The target is a LytTr DNA-binding domain-containing protein from Bacteroidota.

Target sequence: MIFKSEGFSRKLLLKDILYFESIGNDIKVALQNEFIMVPKISISELASHLQHKGFLRIHRSFIINQNQVAAISNHEALIGKISIPVGRSFREAFDHFARQFSAKRLF

Starting minibinder sequence: SLIRRLLRQIRSLTDHVIDEIAKHRAWLASGGNEPPPSDDEIRESPEEFAAYLRFPVNEIRKLIAKLLAALQ

Predicted structure:
Amino acid sequence: MIFKSEGFSRKLLLKDILYFESIGNDIKVALQNEFIMVPKISISELASHLQHKGFLRIHRSFIINQNQVAAISNHEALIGKISIPVGRSFREAFDHFARQFSAKRLF
Amino acid sequence: SLIRRLLRQIRSLTDHVIDEIAKHRAWLASGGNEPPPSDDEIRESPEEFAAYLRFPVNEIRKLIAKLLAALQ
């Protein structure tokens, strides 16, 4: 997937993205050891583009990569060493993912 | 340059934190009677709101550390 950042078009593999974070009118794309800023994209618009690509919006400000989740609880998802909170409006979607996540771990 | 880029990133995150606090305080001052503009997460408890703010604040701290290293 191609993102525009700081005057460049940058190709990112979806598997290398940990999460997205809404910062003002921009999106922070979190990678393993750095981040990039993508201007003038709303998190809602981004979630629409990422539909069915292994990403899940769990907070008003966060979209996570489901394949990068190390652990979950009732209140947060662990991505690497970072715990991302689950927003109240996103509880149902997260609970659906959590059931699938627990089932996959048994296999 | 690296220094200019780090300063822009720090300013952007700082402005974001200030704006989030201002929106939350304004909503609380309204008695919670107005719906949030785009997300009901503004009705978070003080603890939940503080936990959310740690994300941009922690990133600011990391950027400041990088800036100080670049100035040496």
């Amino acid at each position: 997937m191609i993102f525009k950042s700081e005057g460049f078009s940058r190709k990112l593999l979806l598997k290398d993205i940990l999460y997205f974070e809404s910062i003002g009118n921009d999106i922070k794309v979190a990678l393993q050891n750095e981040f990039i800023m993508v201007p003038k994209i709303s998190i809602s618009e981004l979630a629409s583009h990422l539909q069915h690509k292994g990403f899940l919006r769990i907070h008003r400000s966060f979209i996570i990569n489901q394949n990068q989740v190390a652990a979950i609880s009732n209140h947060e998802a662990l991505i690497g060493k970072i715990s991302i909170p689950v927003g109240r409006s996103f509880r149902e979607a997260f609970d659906h993912f959590a059931r699938q996540f627990s089932a996959k771990r048994l296999f | 340059s690296l220094i200019r880029r780090l300063l822009r990133q720090i300013r952007s995150l700082t402005d974001h934190v200030i704006d989030e606090i201002a929106k939350h305080r304004a909503w609380l001052a309204s008695g919670g009677n107005e719906p949030p503009p785009s997300d009901d997460e503004i009705r978070e408890s003080p603890e939940e709101f503080a936990a959310y703010l740690r994300f941009p604040v922690n990133e600011i701290r990391k950027l400041i550390a990088k800036l100080l290293a670049a100035l040496q």

All structures and binding effects here are computed predictions, not measurements.

The binder's loop residue E44 grazes the target's H59 and R60, and its neighbour S45 grazes the target's R88. Does the E44R and S45P variant bind more tightly than the starting design?

Prediction: No; binding is weaker, and no reliable pose emerges. Positive charge near target arginines or a stiffer loop could be responsible.

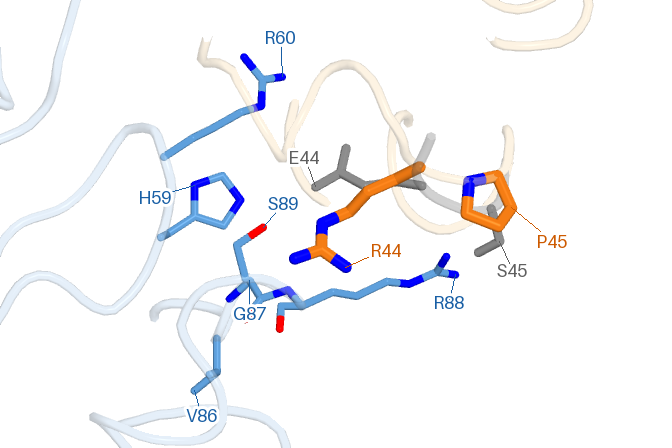
E44R and S45P overlaid on the earlier pose, with old side chains gray, new ones orange and target residues, including H59, R60 and R88, blue. Each close-up shows one of several predicted models, with close polar atoms joined by dashes; the text goes by what most predictions agree on, which may be fewer bonds.

In the binder's second helix, E48 forms a salt bridge with the target's R88, while E59 pairs with the target's K28 and touches its F35. Would E48L with E59R make the binder better?

Prediction: Probably not; it looks worse. The pose is uncertain, but both replacements remove an acid that faced a positive charge, a plausible cost.

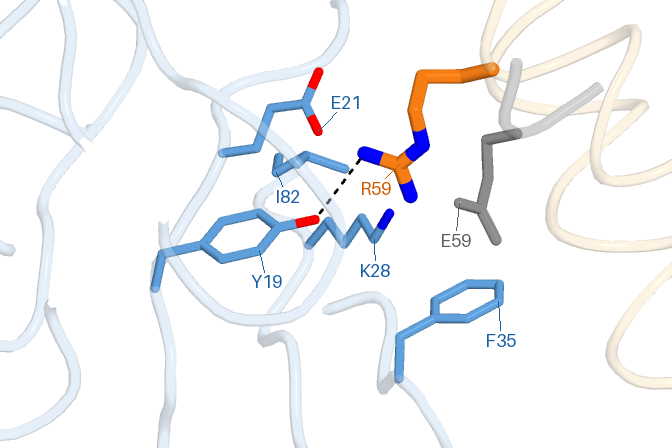
E59R near the target's K28 and F35.

The binder's loop residue I42 has no stable partner on the target. Does I42D tighten or loosen the complex?

Prediction: It tightens the complex, and this variant becomes the current lead. D42 settles against the target's G87, R88 and S89, hydrogen bonding to the backbone of the last two and to the serine side chain. Engaging a previously idle position probably helps.

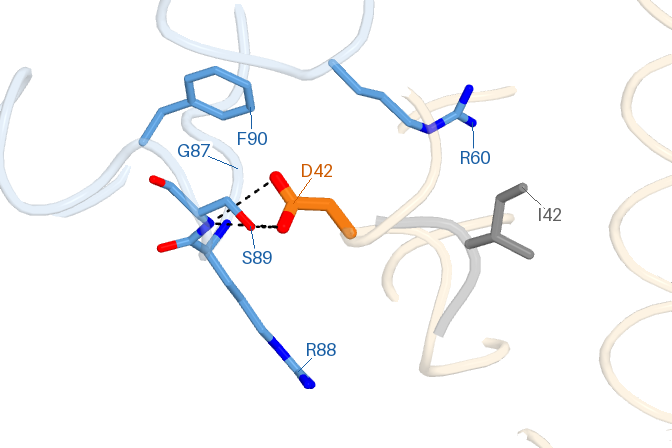
I42D by the target's G87, R88 and S89, with the old binder overlaid on the new pose.

F55, in the binder's second helix, rests against the target's Y19, E21, F62, I82 and I84; the binder's E44 now has no lasting contact. Is E44L with F55A bad news for binding?

Prediction: Yes, binding suffers badly, and the model cannot place the binder reliably. Removing a large ring from a mostly hydrophobic patch is the likely cause, though neither replacement is tested alone.

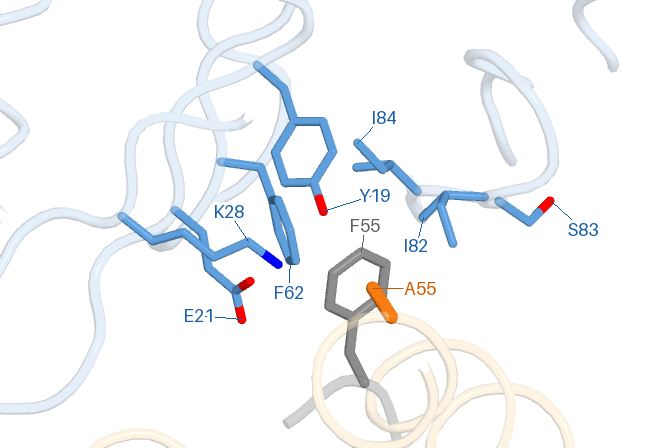
F55A among the target's Y19, F62, I82 and I84.

The binder's D42 hydrogen bonds to the target's R88 and S89. How does D42Y fare against the current lead?

Prediction: About equally, so D42 stays. Tyrosine gives up those bonds and leans on the target's R60, which may compensate.

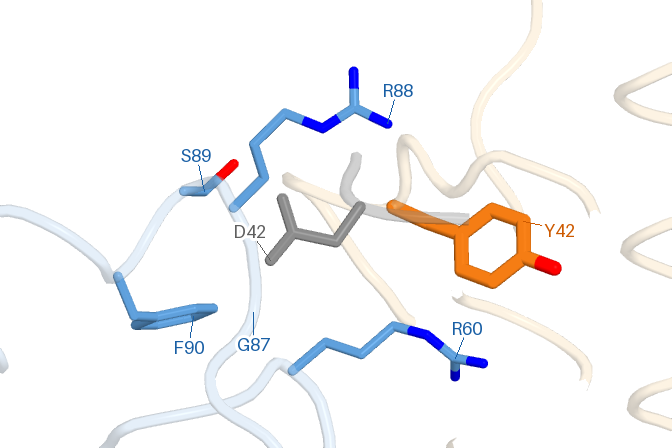
D42Y near the target's R60, R88 and S89.

Q9, in the binder's first helix, lies against the target's F35. Does the Q9E variant bind more tightly than the current lead?

Prediction: No; binding is far weaker, with no dependable pose. Glutamate is nearly the same shape as glutamine, so the likely trouble is a charge that is costly to shield from water beside an aromatic ring.

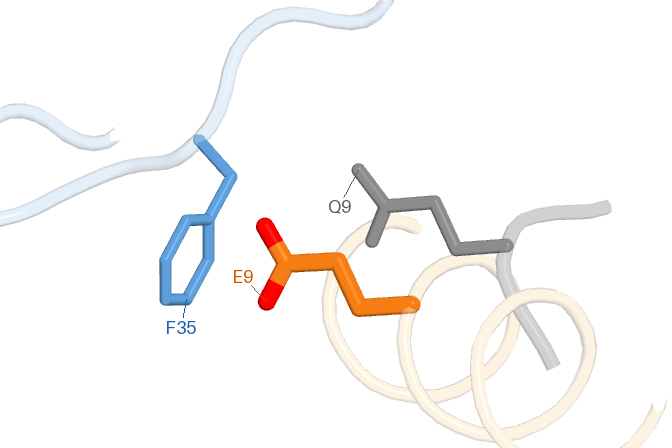
Q9E beside the target's F35.

L13, in the same helix, touches the target's I23, while the binder's E44 remains unengaged. Would L13N with E44I improve the binder?

Prediction: Probably not; it looks far worse, and its placement is unresolved. Asparagine may spoil a hydrophobic contact, although the loop replacement could contribute.

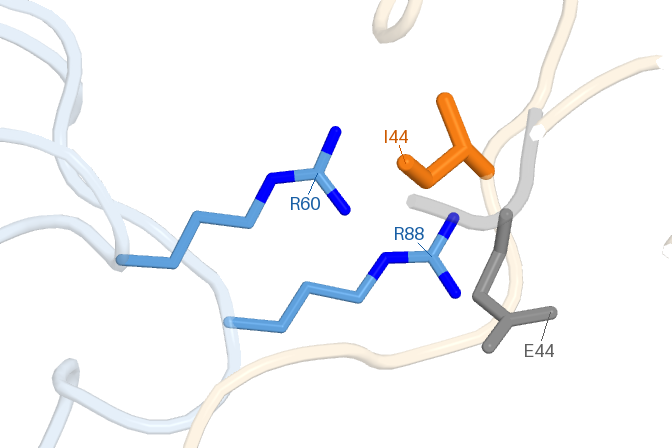
E44I with the target's R60 and R88.

E20, in the binder's first helix, forms a salt bridge with the target's R60, and the binder's D42 holds the target loop from G87 to S89. Does E20D with D42Q tighten or loosen the complex?

Prediction: It loosens the complex greatly, leaving no trustworthy pose. The shorter acid may fall short of its partner, or glutamine may fit the loop poorly.

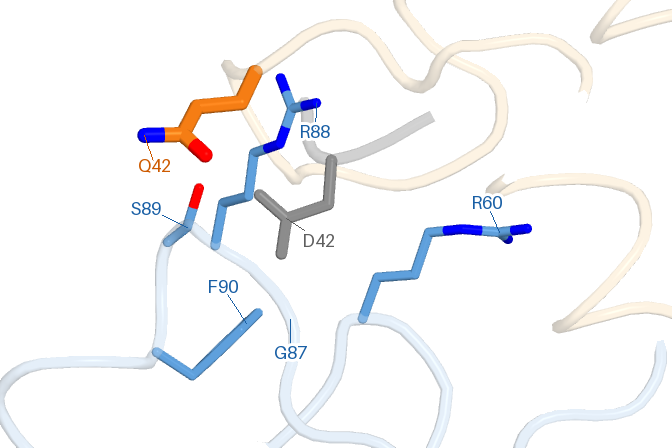
D42Q overlaid on the earlier pose, near the target's R60, R88 and S89.

The binder's E48 still pairs with the target's R88. Is E48A bad news for binding?

Prediction: No, it's roughly neutral, and it is not kept. The salt bridge disappears, the binder shifts, and D42 loses its hydrogen bonds. New contacts may offset this: the binder's R5 and D40 form salt bridges with the target's E34 and R60, respectively, and its L13 meets the target's F35.

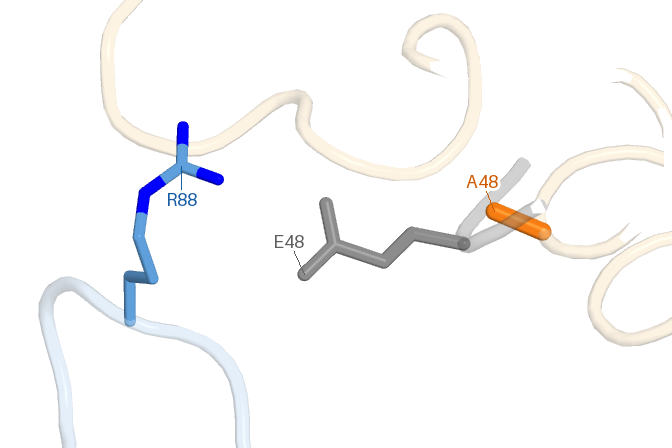
E48A beside the target's R88.

S12, in the binder's first helix, only brushes the target's I23 and M37, and the binder's loop residue R43 has no consistent contact. How does S12R with R43N fare?

Prediction: It fares better and becomes the current lead. R12 lies against the target's I23, hydrogen bonds to its backbone and forms a salt bridge with the target's D26. The binder's N43 backbone bonds to the target's R88, and its Y52 gains a bond to the target's E21. Arginine's reach and charge plausibly help, but either replacement may contribute.

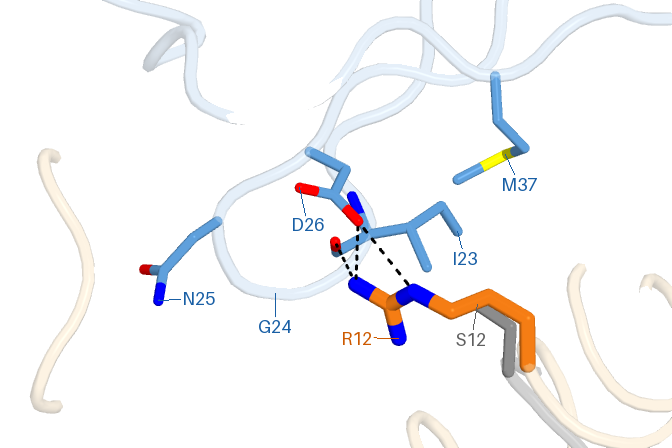
S12R near the target's I23, D26 and M37.

The binder's E20 pairs with the target's R60, and its D42 bonds to the target's S89. Does the E20Q and D42E variant bind more tightly?

Prediction: No, binding is essentially unchanged, and the current lead stands. Q20 hydrogen bonds to the target's R60, while E42 touches that arginine and keeps a bond to the serine. Retaining these partners seems sufficient, even as the binder's E59 leaves the target's F35.

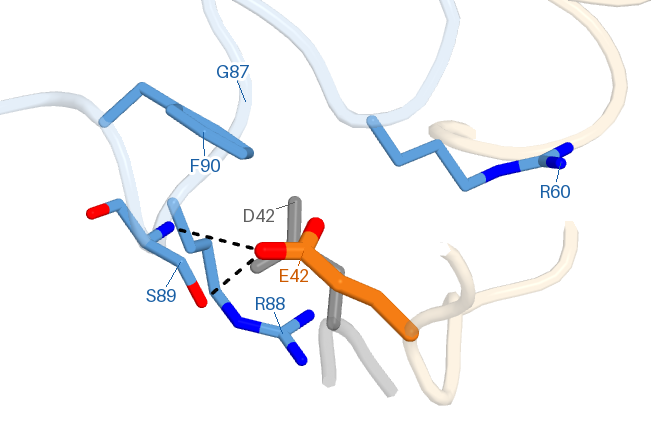
D42E near the target's R60 and S89.

The binder's R12 engages both I23 and D26 on the target. Would R12H make the binder better?

Prediction: Probably not; it looks worse. Histidine hydrogen bonds to the target's D26, but the salt bridge and the I23 contacts go, as do bonds elsewhere to the target's E21 and N33. This position appears to reward a long, positive side chain.

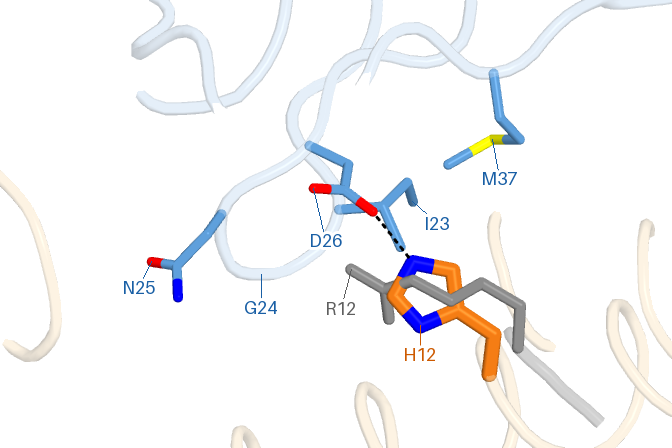
R12H beside the target's I23 and D26.

The binder's loop residue E41 has no regular partner, and its P56, in the second helix, skims the target's E21. Does E41F with P56Q tighten or loosen the complex?

Prediction: It tightens the complex, and both replacements carry forward. Q56 hydrogen bonds to the target's E21. F41 only grazes the target's R60, which the binder's D42 now also touches, while one contact each with the target's I23 and F35 is lost. Taking proline out of a helix may help, but the two effects cannot be separated.

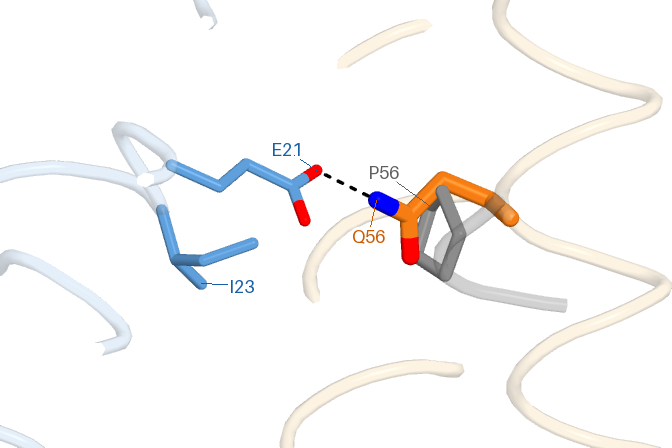
P56Q near the target's E21 and I23.

N58, in the binder's second helix, makes no persistent contact. Is N58R bad news for binding?

Prediction: No, it's about neutral, so N58 stays. Arginine reaches the backbone of the target's S83, but the binder's L13 loses the target's F35, perhaps an even trade.

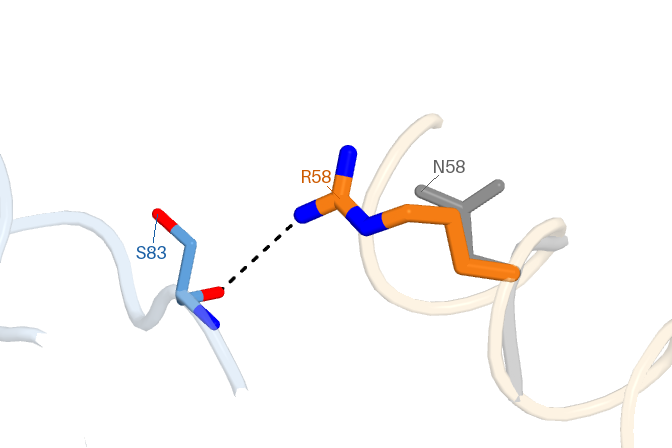
N58R beside the target's S83.

Y52, in that same helix, hydrogen bonds to the target's E21 and nestles against its H59, R60, S61 and F62. How does Y52H compare with the current lead?

Prediction: It fares worse. Histidine keeps only the target's H59 and F62, and the target's E21 loses its bonds to binder positions 52 and 56. The smaller ring probably underfills the site, and a new bond from the binder's E59 to the target's Y19 does not appear to make up for it.

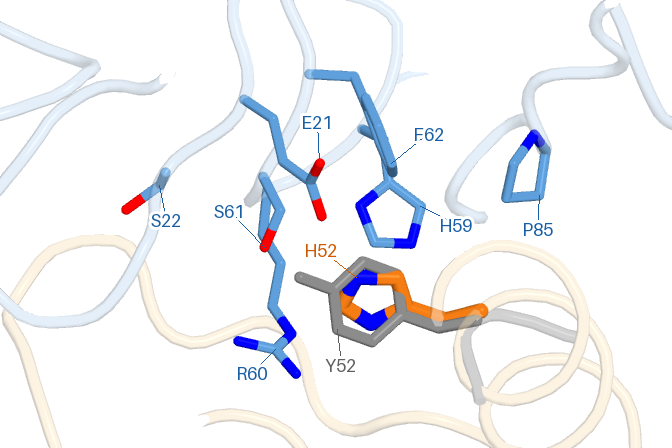
Y52H among the target's E21, H59, R60 and F62.

The binder's E44 now forms a salt bridge with the target's R60, and its A51, in the second helix, lightly touches the target's P85. Does the E44R and A51V variant bind more tightly?

Prediction: No; binding is far weaker, and the binder sits differently. R44 meets the target's P85 and S83 backbone, while V51 brushes the target's K81. Repulsion from the target's R60 is a plausible cause, consistent with the earlier E44R trial, though neither isolates it.

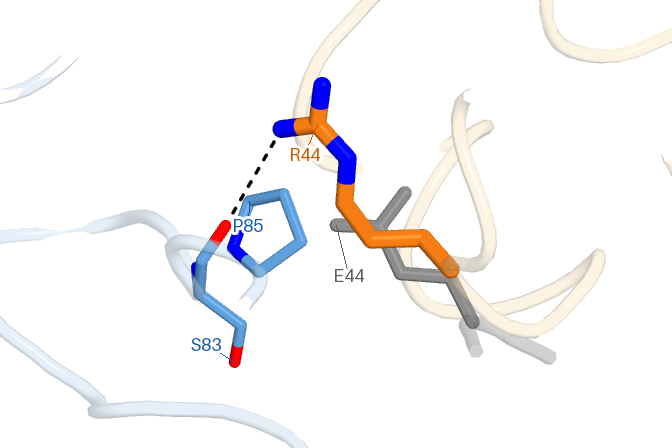
E44R near the target's S83 and P85, with the old binder overlaid on the new pose.

The binder's loop residue P37 has no firm contact, and its Q56 bonds to the target's E21. Would P37K with Q56G make the binder better?

Prediction: Probably, yes, and both join the current lead. Neither new residue holds the target, although the binder's R12 gains contact with the target's M37. The contacts do not readily explain the gain.

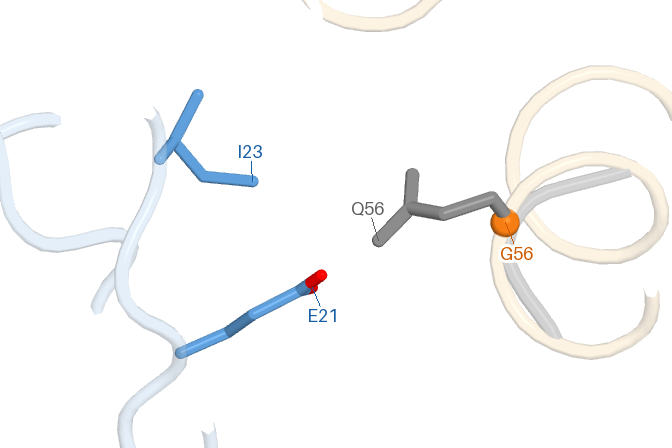
Q56G near the target's E21 and I23.

The binder's E20 retains its salt bridge with the target's R60. Does E20K tighten or loosen the complex?

Prediction: It loosens the complex. Lysine puts a positive charge beside that arginine, and the binder's D42 and Y52 both lose contact with it; D42 also loses its bond to the target's S89 backbone. Repulsion likely outweighs new contacts with the target's R88 and E21.

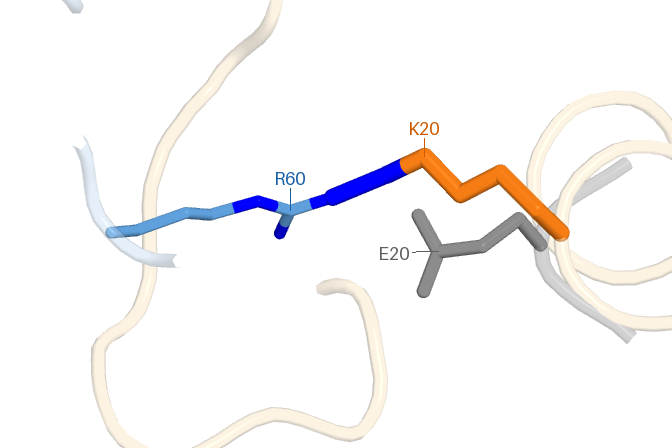
E20K beside the target's R60.

The best design overall carries S12R, P37K, E41F, I42D, R43N and P56G. It is predicted to bind far better than the start, with a confidently modelled interface.

Final sequence: SLIRRLLRQIRRLTDHVIDEIAKHRAWLASGGNEPPKSDDFDNESPEEFAAYLRFGVNEIRKLIAKLLAALQ

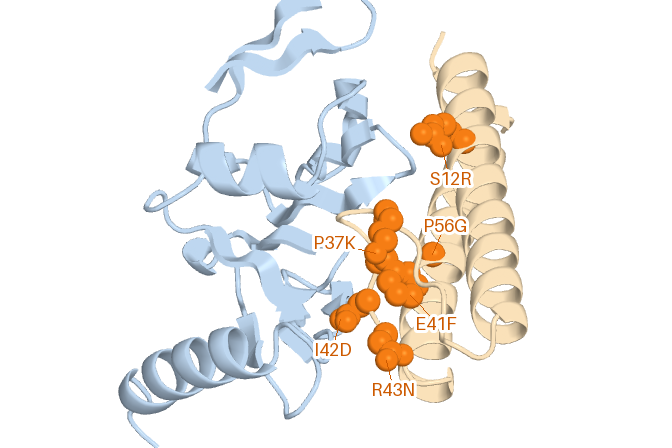
The final complex, with the target pale blue, the binder pale orange and side chains that differ from the start as orange spheres.

What, then, does this target want from a binder? The predictions favor large aromatics on the second helix: F55 against the target's Y19, F62 and I82, and Y52 along target residues 59 to 62, bonding to the target's E21. On the first helix, they favor a neutral Q9 and probably a hydrophobic L13 by the target's F35, plus a long, positive R12 reaching the target's D26 and I23 backbone.

Around the target's R60 and S89, they favor acids at binder positions 20, 42 and probably 44, with some latitude: tyrosine at 42 does about as well, as does Q20 paired with E42. An acid at binder position 59 appears to suit the target's K28, while the acid at binder position 48 seems dispensable. The predictions argue against shrinking the aromatics, putting an acid at binder position 9, or bringing positive charge up to the target's R60.